Client: How does a binder grip a mostly helical surface where hydrophobic side chains and small alanines lie among glutamines and acidic residues? The target is a Pasteurellaceae TonB-dependent receptor, possibly one domain of it.

Target: MKKILLLASFSVFSASAMAEDFHQNCVDYFKAIEESKDMPAESKKMMLDTIKPQFAALPKEAQAEACKQALADLKESAKEE

Starting nanobody: QVQLQESGGGLVQAGGSLRLSCAASGSVPSDNMRTWYRQAPGKQREWVATMFIMGFITYASSVEGRFTLSRDNAKNTVYLQMNSLKPEDTAVYYCNLLQGSTHYWGQGTQVTVSS

Backbone model:
């Protein structure tokens, strides 16, 4: 009977991960933010923590279009400098 | 508690313009996400445009270039400027406000575009 250790390390992290299933375009956009050289790591984390719940609240079709536009905008800004 | 009121709908000829308003009242934080949806009779609700908390704005491809979102923070109001309207834009337009994990909806405003 190994139920104590199983319960202690449980669900909290797993539930959070499953609640944020994103369209691939959003995965790509978040990765591009993480790989940006124009922001300190703390700023990237704050931005991601703010935007991820907002994109997750959209239907998948809207995520596809919204994150495609967001990624294109990010790349355009990086190209200028 | 948050309440939303849409306004500005009506009947307009194709090629015309309308401006919809989504006014929020109650305990609304200034940094809230606003989304417009629309629903034509017999069809599923369709995403139109979103203003994200950080001010980023996105549009459905069917309306990009014709519709513009803007915000008046003093009035807690988001506007949808709709130009070059087509009969396909005929629908009830709904505003959604997301605060935390809670969605608030208005009653909707009818937009009818005649050919």
């Amino acid at each position: 009977m190994k139920k104590i250790l199983l319960l202690a390390s449980f669900s909290v992290f797993s539930a959070s991960a499953m609640a944020e299933d994103f369209h691939q375009n959003c995965v790509d956009y978040f990765k591009a933010i993480e790989e940006s050289k124009d922001m300190p790591a703390e700023s990237k984390k704050m931005m991601l923590d703010t935007i991820k719940p907002q994109f997750a609240a959209l239907p998948k079709e809207a995520q596809a279009e919204a994150c495609k536009q967001a990624l294109a905008d990010l790349k355009e800004s990086a190209k200028e400098e | 508690q948050v309440q939303l009121q849409e306004s500005g709908g009506g009947l307009v000829q194709a090629g015309g313009s309308l401006r919809l308003s989504c006014a929020a009242s109650g305990s609304v934080p200034s940094d809230n996400m606003r989304t417009w949806y629309r629903q034509a009779p017999g069809k599923q609700r369709e995403w139109v445009a979103t203003m994200f908390i950080m001010g980023f704005i996105t549009y459905a491809s069917s309306v990009e270039g014709r519709f513009t979102l803007s915000r008046d923070n003093a009035k807690n109001t988001v506007y949808l400027q709709m130009n070059s309207l087509k009969p396909e834009d005929t629908a009830v337009y709904y505003c959604n406000l997301l605060q935390g994990s809670t969605h608030y909806w208005g009653q909707g405003t009818q937009v009818t575009v005649s050919s």

Consultant: It has to cover the nonpolar patches without stranding polar groups. Numbering each chain sequentially, the binder's CDR2 meets target helices around Q54 and Q69, while its framework touches target P59 and A62. All structures and binding effects here are predictions, not experimental findings. Each round mutates the best design so far, the parent.

Client: What do T58K and L98M do to affinity?

Consultant: They sharply reduce predicted affinity. Binder T58 in CDR2 rests against target A66 and Q69, while L98 in CDR3 grazes target A57. The mutant cannot be placed reliably, so its contacts are unknown, and neither mutation can be blamed alone.

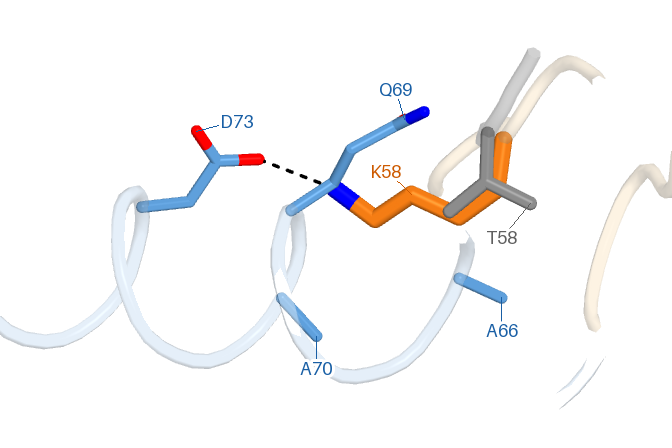
T58K is shown near target A66, Q69, A70 and D73, with the old side chain gray, the new one orange and target residues blue. Throughout, dashed lines are the polar contacts of just the one model drawn; the text goes by what most predictions agree on, which may be fewer bonds.

Client: Do I53S and M54F improve or worsen binding?

Consultant: They improve predicted binding, and both join the parent. In CDR2, S53 keeps the backbone hydrogen bond to target Q54 and replaces isoleucine's packing with another hydrogen bond. Binder F54 trades methionine's contact with target T50 for I51, Q54 and F55. The hydroxyl plausibly suits the amide and the ring the hydrophobic patch, but their contributions cannot be separated.

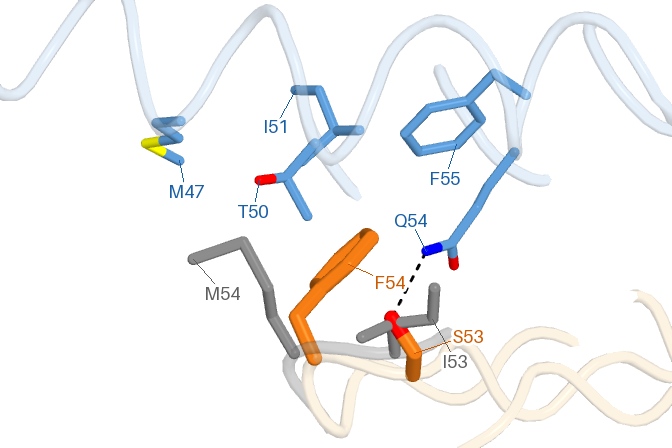
I53S and M54F are shown with target M47, T50, I51, Q54 and F55.

Client: What is the impact of Y59H on binding strength?

Consultant: Modelled strength is essentially unaffected, so the parent stays. Either ring at this CDR2 position only brushes target E65 and Q69.

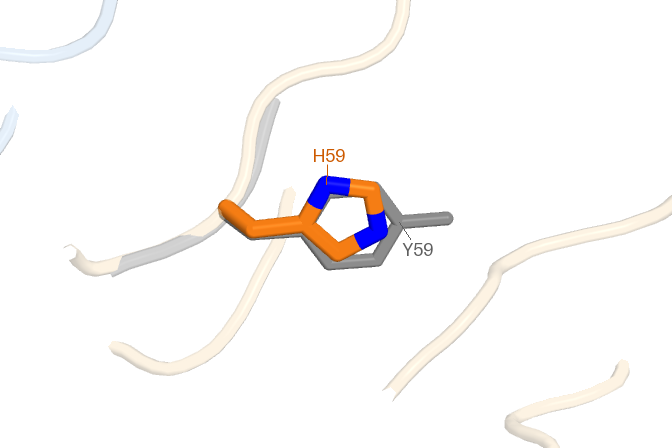
Y59H is shown with no target residue close enough to draw.

Client: What does T58D do to affinity?

Consultant: It greatly reduces computed affinity. Aspartate still touches target A66 and Q69 and adds a hydrogen bond to A66's backbone, but binder M33 loses target L58. Partly burying a carboxylate on an acidic helix may cost more than that bond repays.

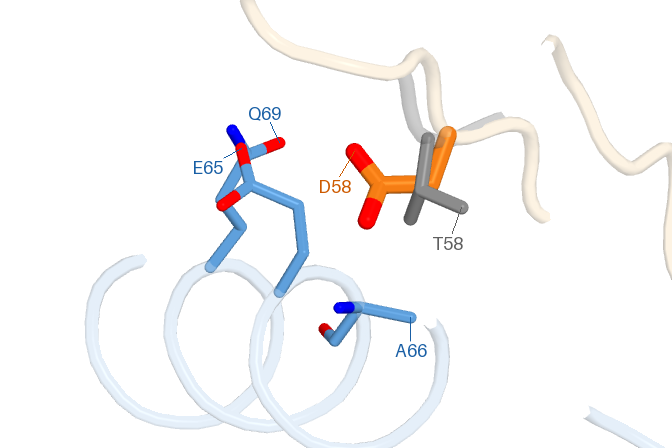
T58D is shown with target E65, A66 and Q69.

Client: Do F52N and F54Y help or hurt binding?

Consultant: They hurt predicted binding badly. The parent's two CDR2 phenylalanines together cover target I51, Q54, F55 and L58. More polar replacements probably suit this largely hydrophobic patch poorly, though no trustworthy pose emerges to show it.

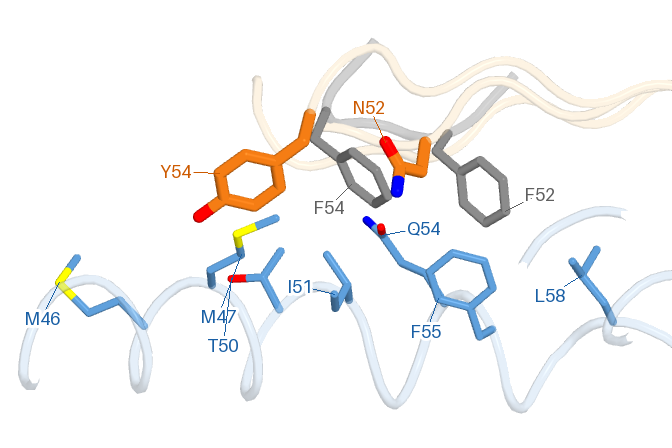
F52N and F54Y are shown with target residues including I51, Q54, F55 and L58.

Client: How do S53Y and T58Y affect binding strength?

Consultant: Predicted strength decreases. Binder Y53 packs against target Q54 but loses serine's side-chain hydrogen bond, and binder Y58 extends to target A70. Binder F54 shifts from target F55 to T50, and binder F56 loses target Q69 and A70. Crowding may outweigh the new contacts from binder W47 and S61 to target A66 and E65.

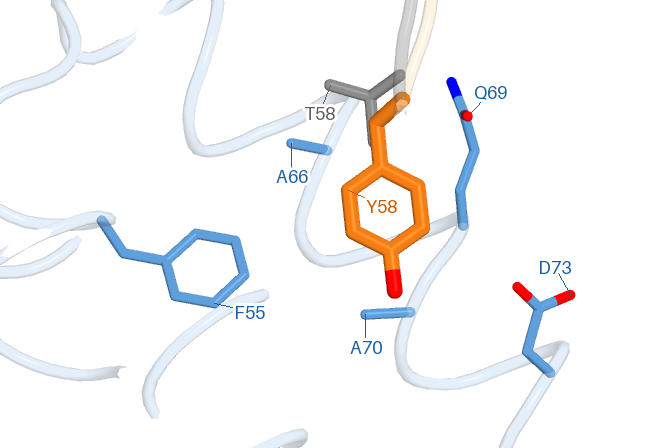
T58Y is shown with target F55, A66, Q69, A70 and D73.

Client: What does S53H do to affinity?

Consultant: It reduces expected affinity steeply. Histidine keeps only the backbone bond to target Q54, and binder M33 and Y37 lose target L58 and P59. Serine's small hydroxyl may help seat the wider interface.

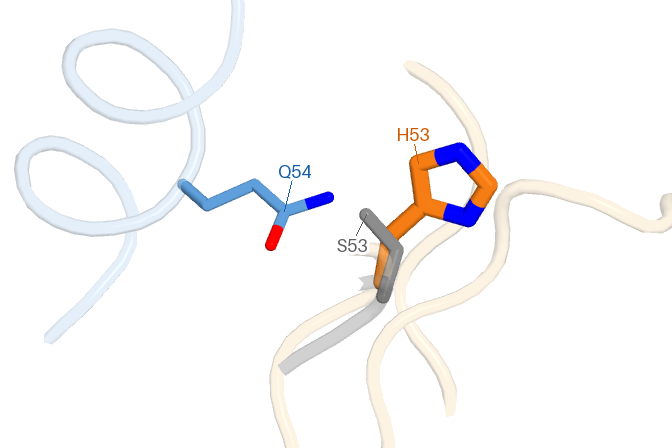
S53H is shown with target Q54.

Client: Can you tell me whether L98Y improves or worsens binding?

Consultant: It improves modelled binding and is carried forward. In this parent leucine touches target Q54, whereas tyrosine lies against target A57, joined by binder H103. Binder T58 swaps packing for a hydrogen bond to target Q69, and binder S61 bonds to target E65. A broad ring may cover alanine's methyl well, though the gain could be spread across these changes.

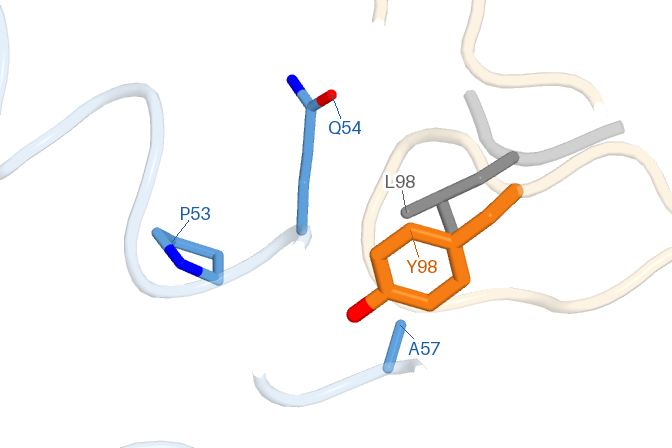
L98Y is shown with target P53, Q54 and A57.

Client: What is the impact of I57K with T58A?

Consultant: Predicted binding strength increases, giving a new parent. In CDR2, K57 skims target Q69, where isoleucine has no lasting contact. Binder A58 stays against target A66 but gives up the hydrogen bond to Q69. Alanine may fit more easily, and lysine may complement the acidic helix, but neither is tested alone.

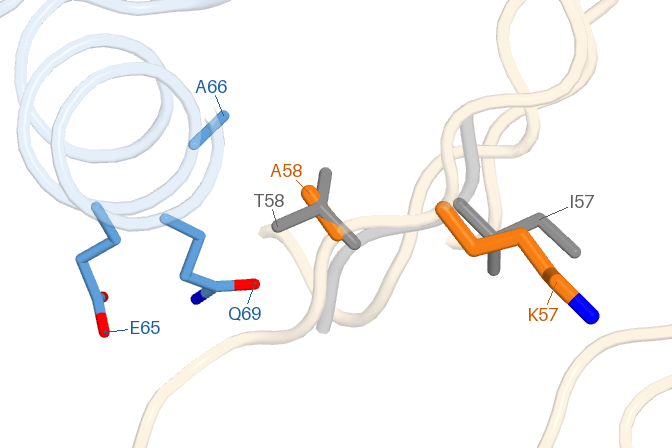
I57K and T58A are shown with target E65, A66 and Q69.

Client: What does S101G do to affinity?

Consultant: It leaves predicted affinity about the same and is not kept. Neither residue at this CDR3 position steadily engages the target.

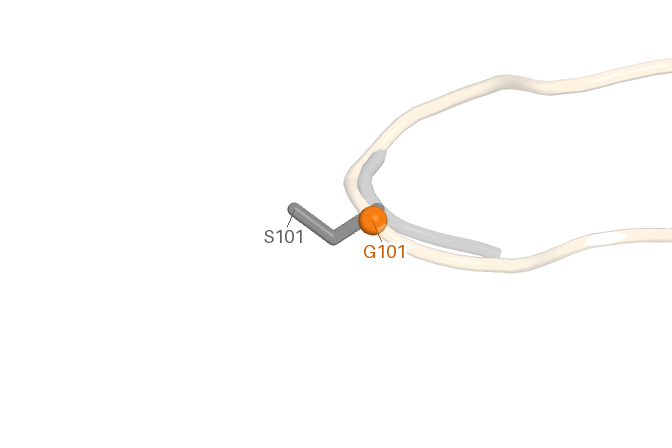
S101G is shown with no target residue close enough to draw.

Client: Do T35A and Y98E improve or worsen binding?

Consultant: They worsen computed binding. In CDR1, alanine loses threonine's light touch on target L58. Binder E98 still meets target A57, but binder H103 and W47 lose target A57 and A66, respectively. Glutamate may be a poorer cover for alanine, although T35A could contribute.

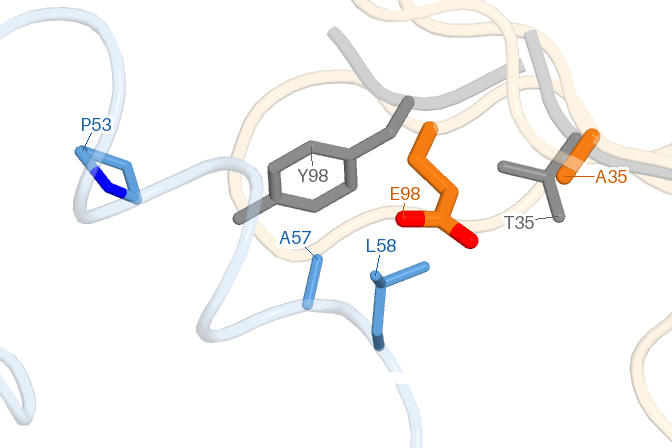
T35A and Y98E are shown with target P53, A57 and L58.

Client: How does R34V affect binding strength?

Consultant: Modelled strength is much the same, so the parent stands. Neither side chain at this CDR1 position holds a target contact.

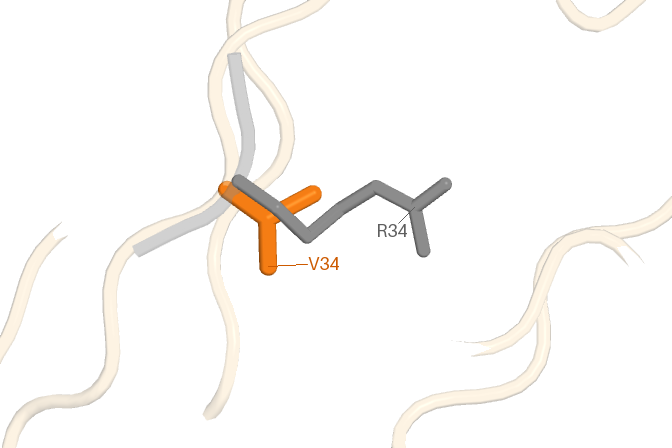
R34V is shown with no target residue close enough to draw.

Client: What does P29V do to affinity?

Consultant: It leaves expected affinity roughly level, and proline stays. This CDR1 position has no persistent target contact before or after.

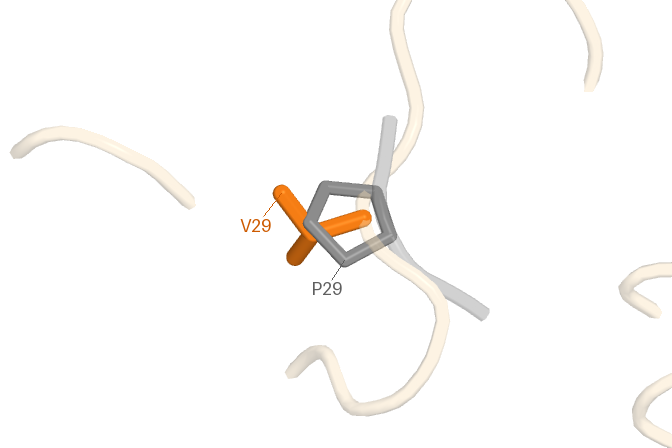
P29V is shown with the old binder laid onto the new pose and no target residue close enough to draw.

Client: Do F56Q and Y98K help or hurt binding?

Consultant: They hurt predicted binding. In CDR2, Q56 hydrogen-bonds to target Y29 and retains target A70, but loses phenylalanine's packing against Q69 and D73. Binder K98 still touches target A57. Binder W47 loses target A66, and binder S61 loses its bonds to target E65, which now lies near the like-charged binder E64. Lost aromatic cover and repulsion are plausible causes, with neither mutation isolated.

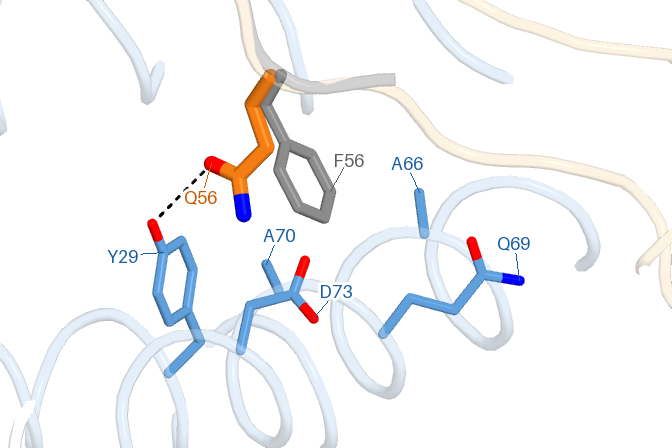
F56Q is shown with target Y29, A66, Q69, A70 and D73.

Client: What is the impact of combining R34V and S101G?

Consultant: Computed binding strength is practically unaffected, so neither is kept. Both positions still lack steady target contacts, and binder H103 loses target A57 without evident cost.

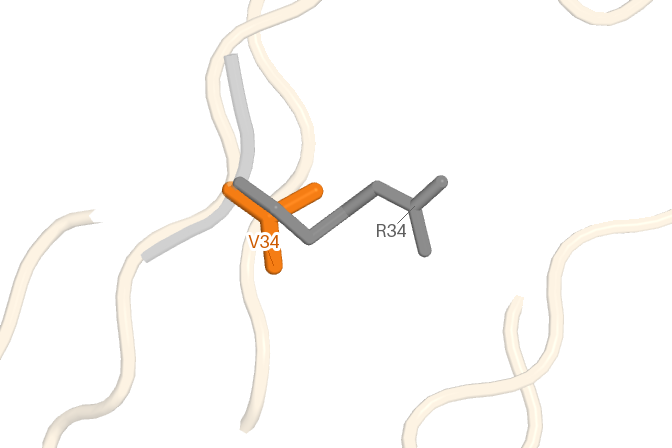
R34V is shown with no target residue close enough to draw.

Client: What do P29V and S101G together do to affinity?

Consultant: They leave predicted affinity about where it is, and the parent stands. Neither position engages the target consistently, with old residues or new.

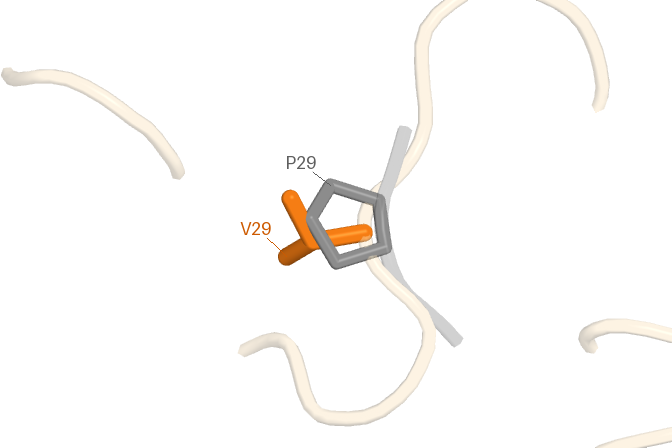
P29V is shown with no target residue close enough to draw.

Client: Which design comes out best overall?

Consultant: The one carrying I53S, M54F, I57K, T58A and L98Y. It is predicted to bind far better than the start, with a confidently modelled interface.

Final nanobody: QVQLQESGGGLVQAGGSLRLSCAASGSVPSDNMRTWYRQAPGKQREWVATMFSFGFKAYASSVEGRFTLSRDNAKNTVYLQMNSLKPEDTAVYYCNLYQGSTHYWGQGTQVTVSS

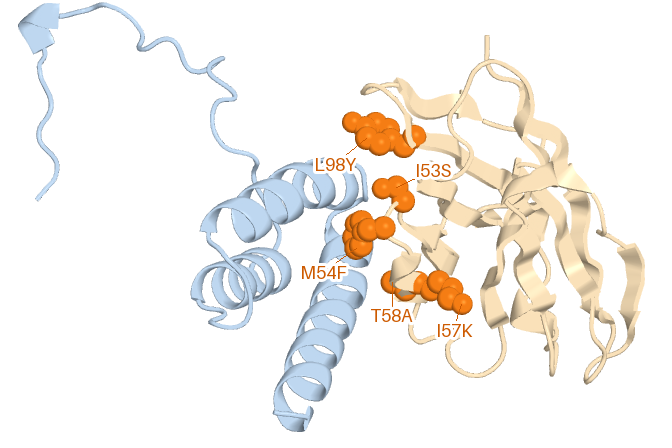
The final complex is shown with the target pale blue, the binder pale orange and side chains that differ from the start as orange spheres.

Client: What does this target want from a binder?

Consultant: The predictions favor aromatic cover: binder F52 and F54 over target I51, F55 and L58, binder F56 along target Q69, A70 and D73, and binder Y98 on target A57. They also favor small residues, with binder S53 hydrogen-bonding to target Q54 and binder A58, accompanied by K57, against target A66. Binder M33, Y37 and W47 add packing, while its Y59 backbone and S61 supply hydrogen bonds.

On the binder, the clearest things to avoid are aspartate at 58 and histidine at 53. Paired mutations also caution against bulk at those positions, polar replacements for the CDR2 phenylalanines, and either charge at 98. The substitutions at 29, 34, 59 and 101 make little predicted difference.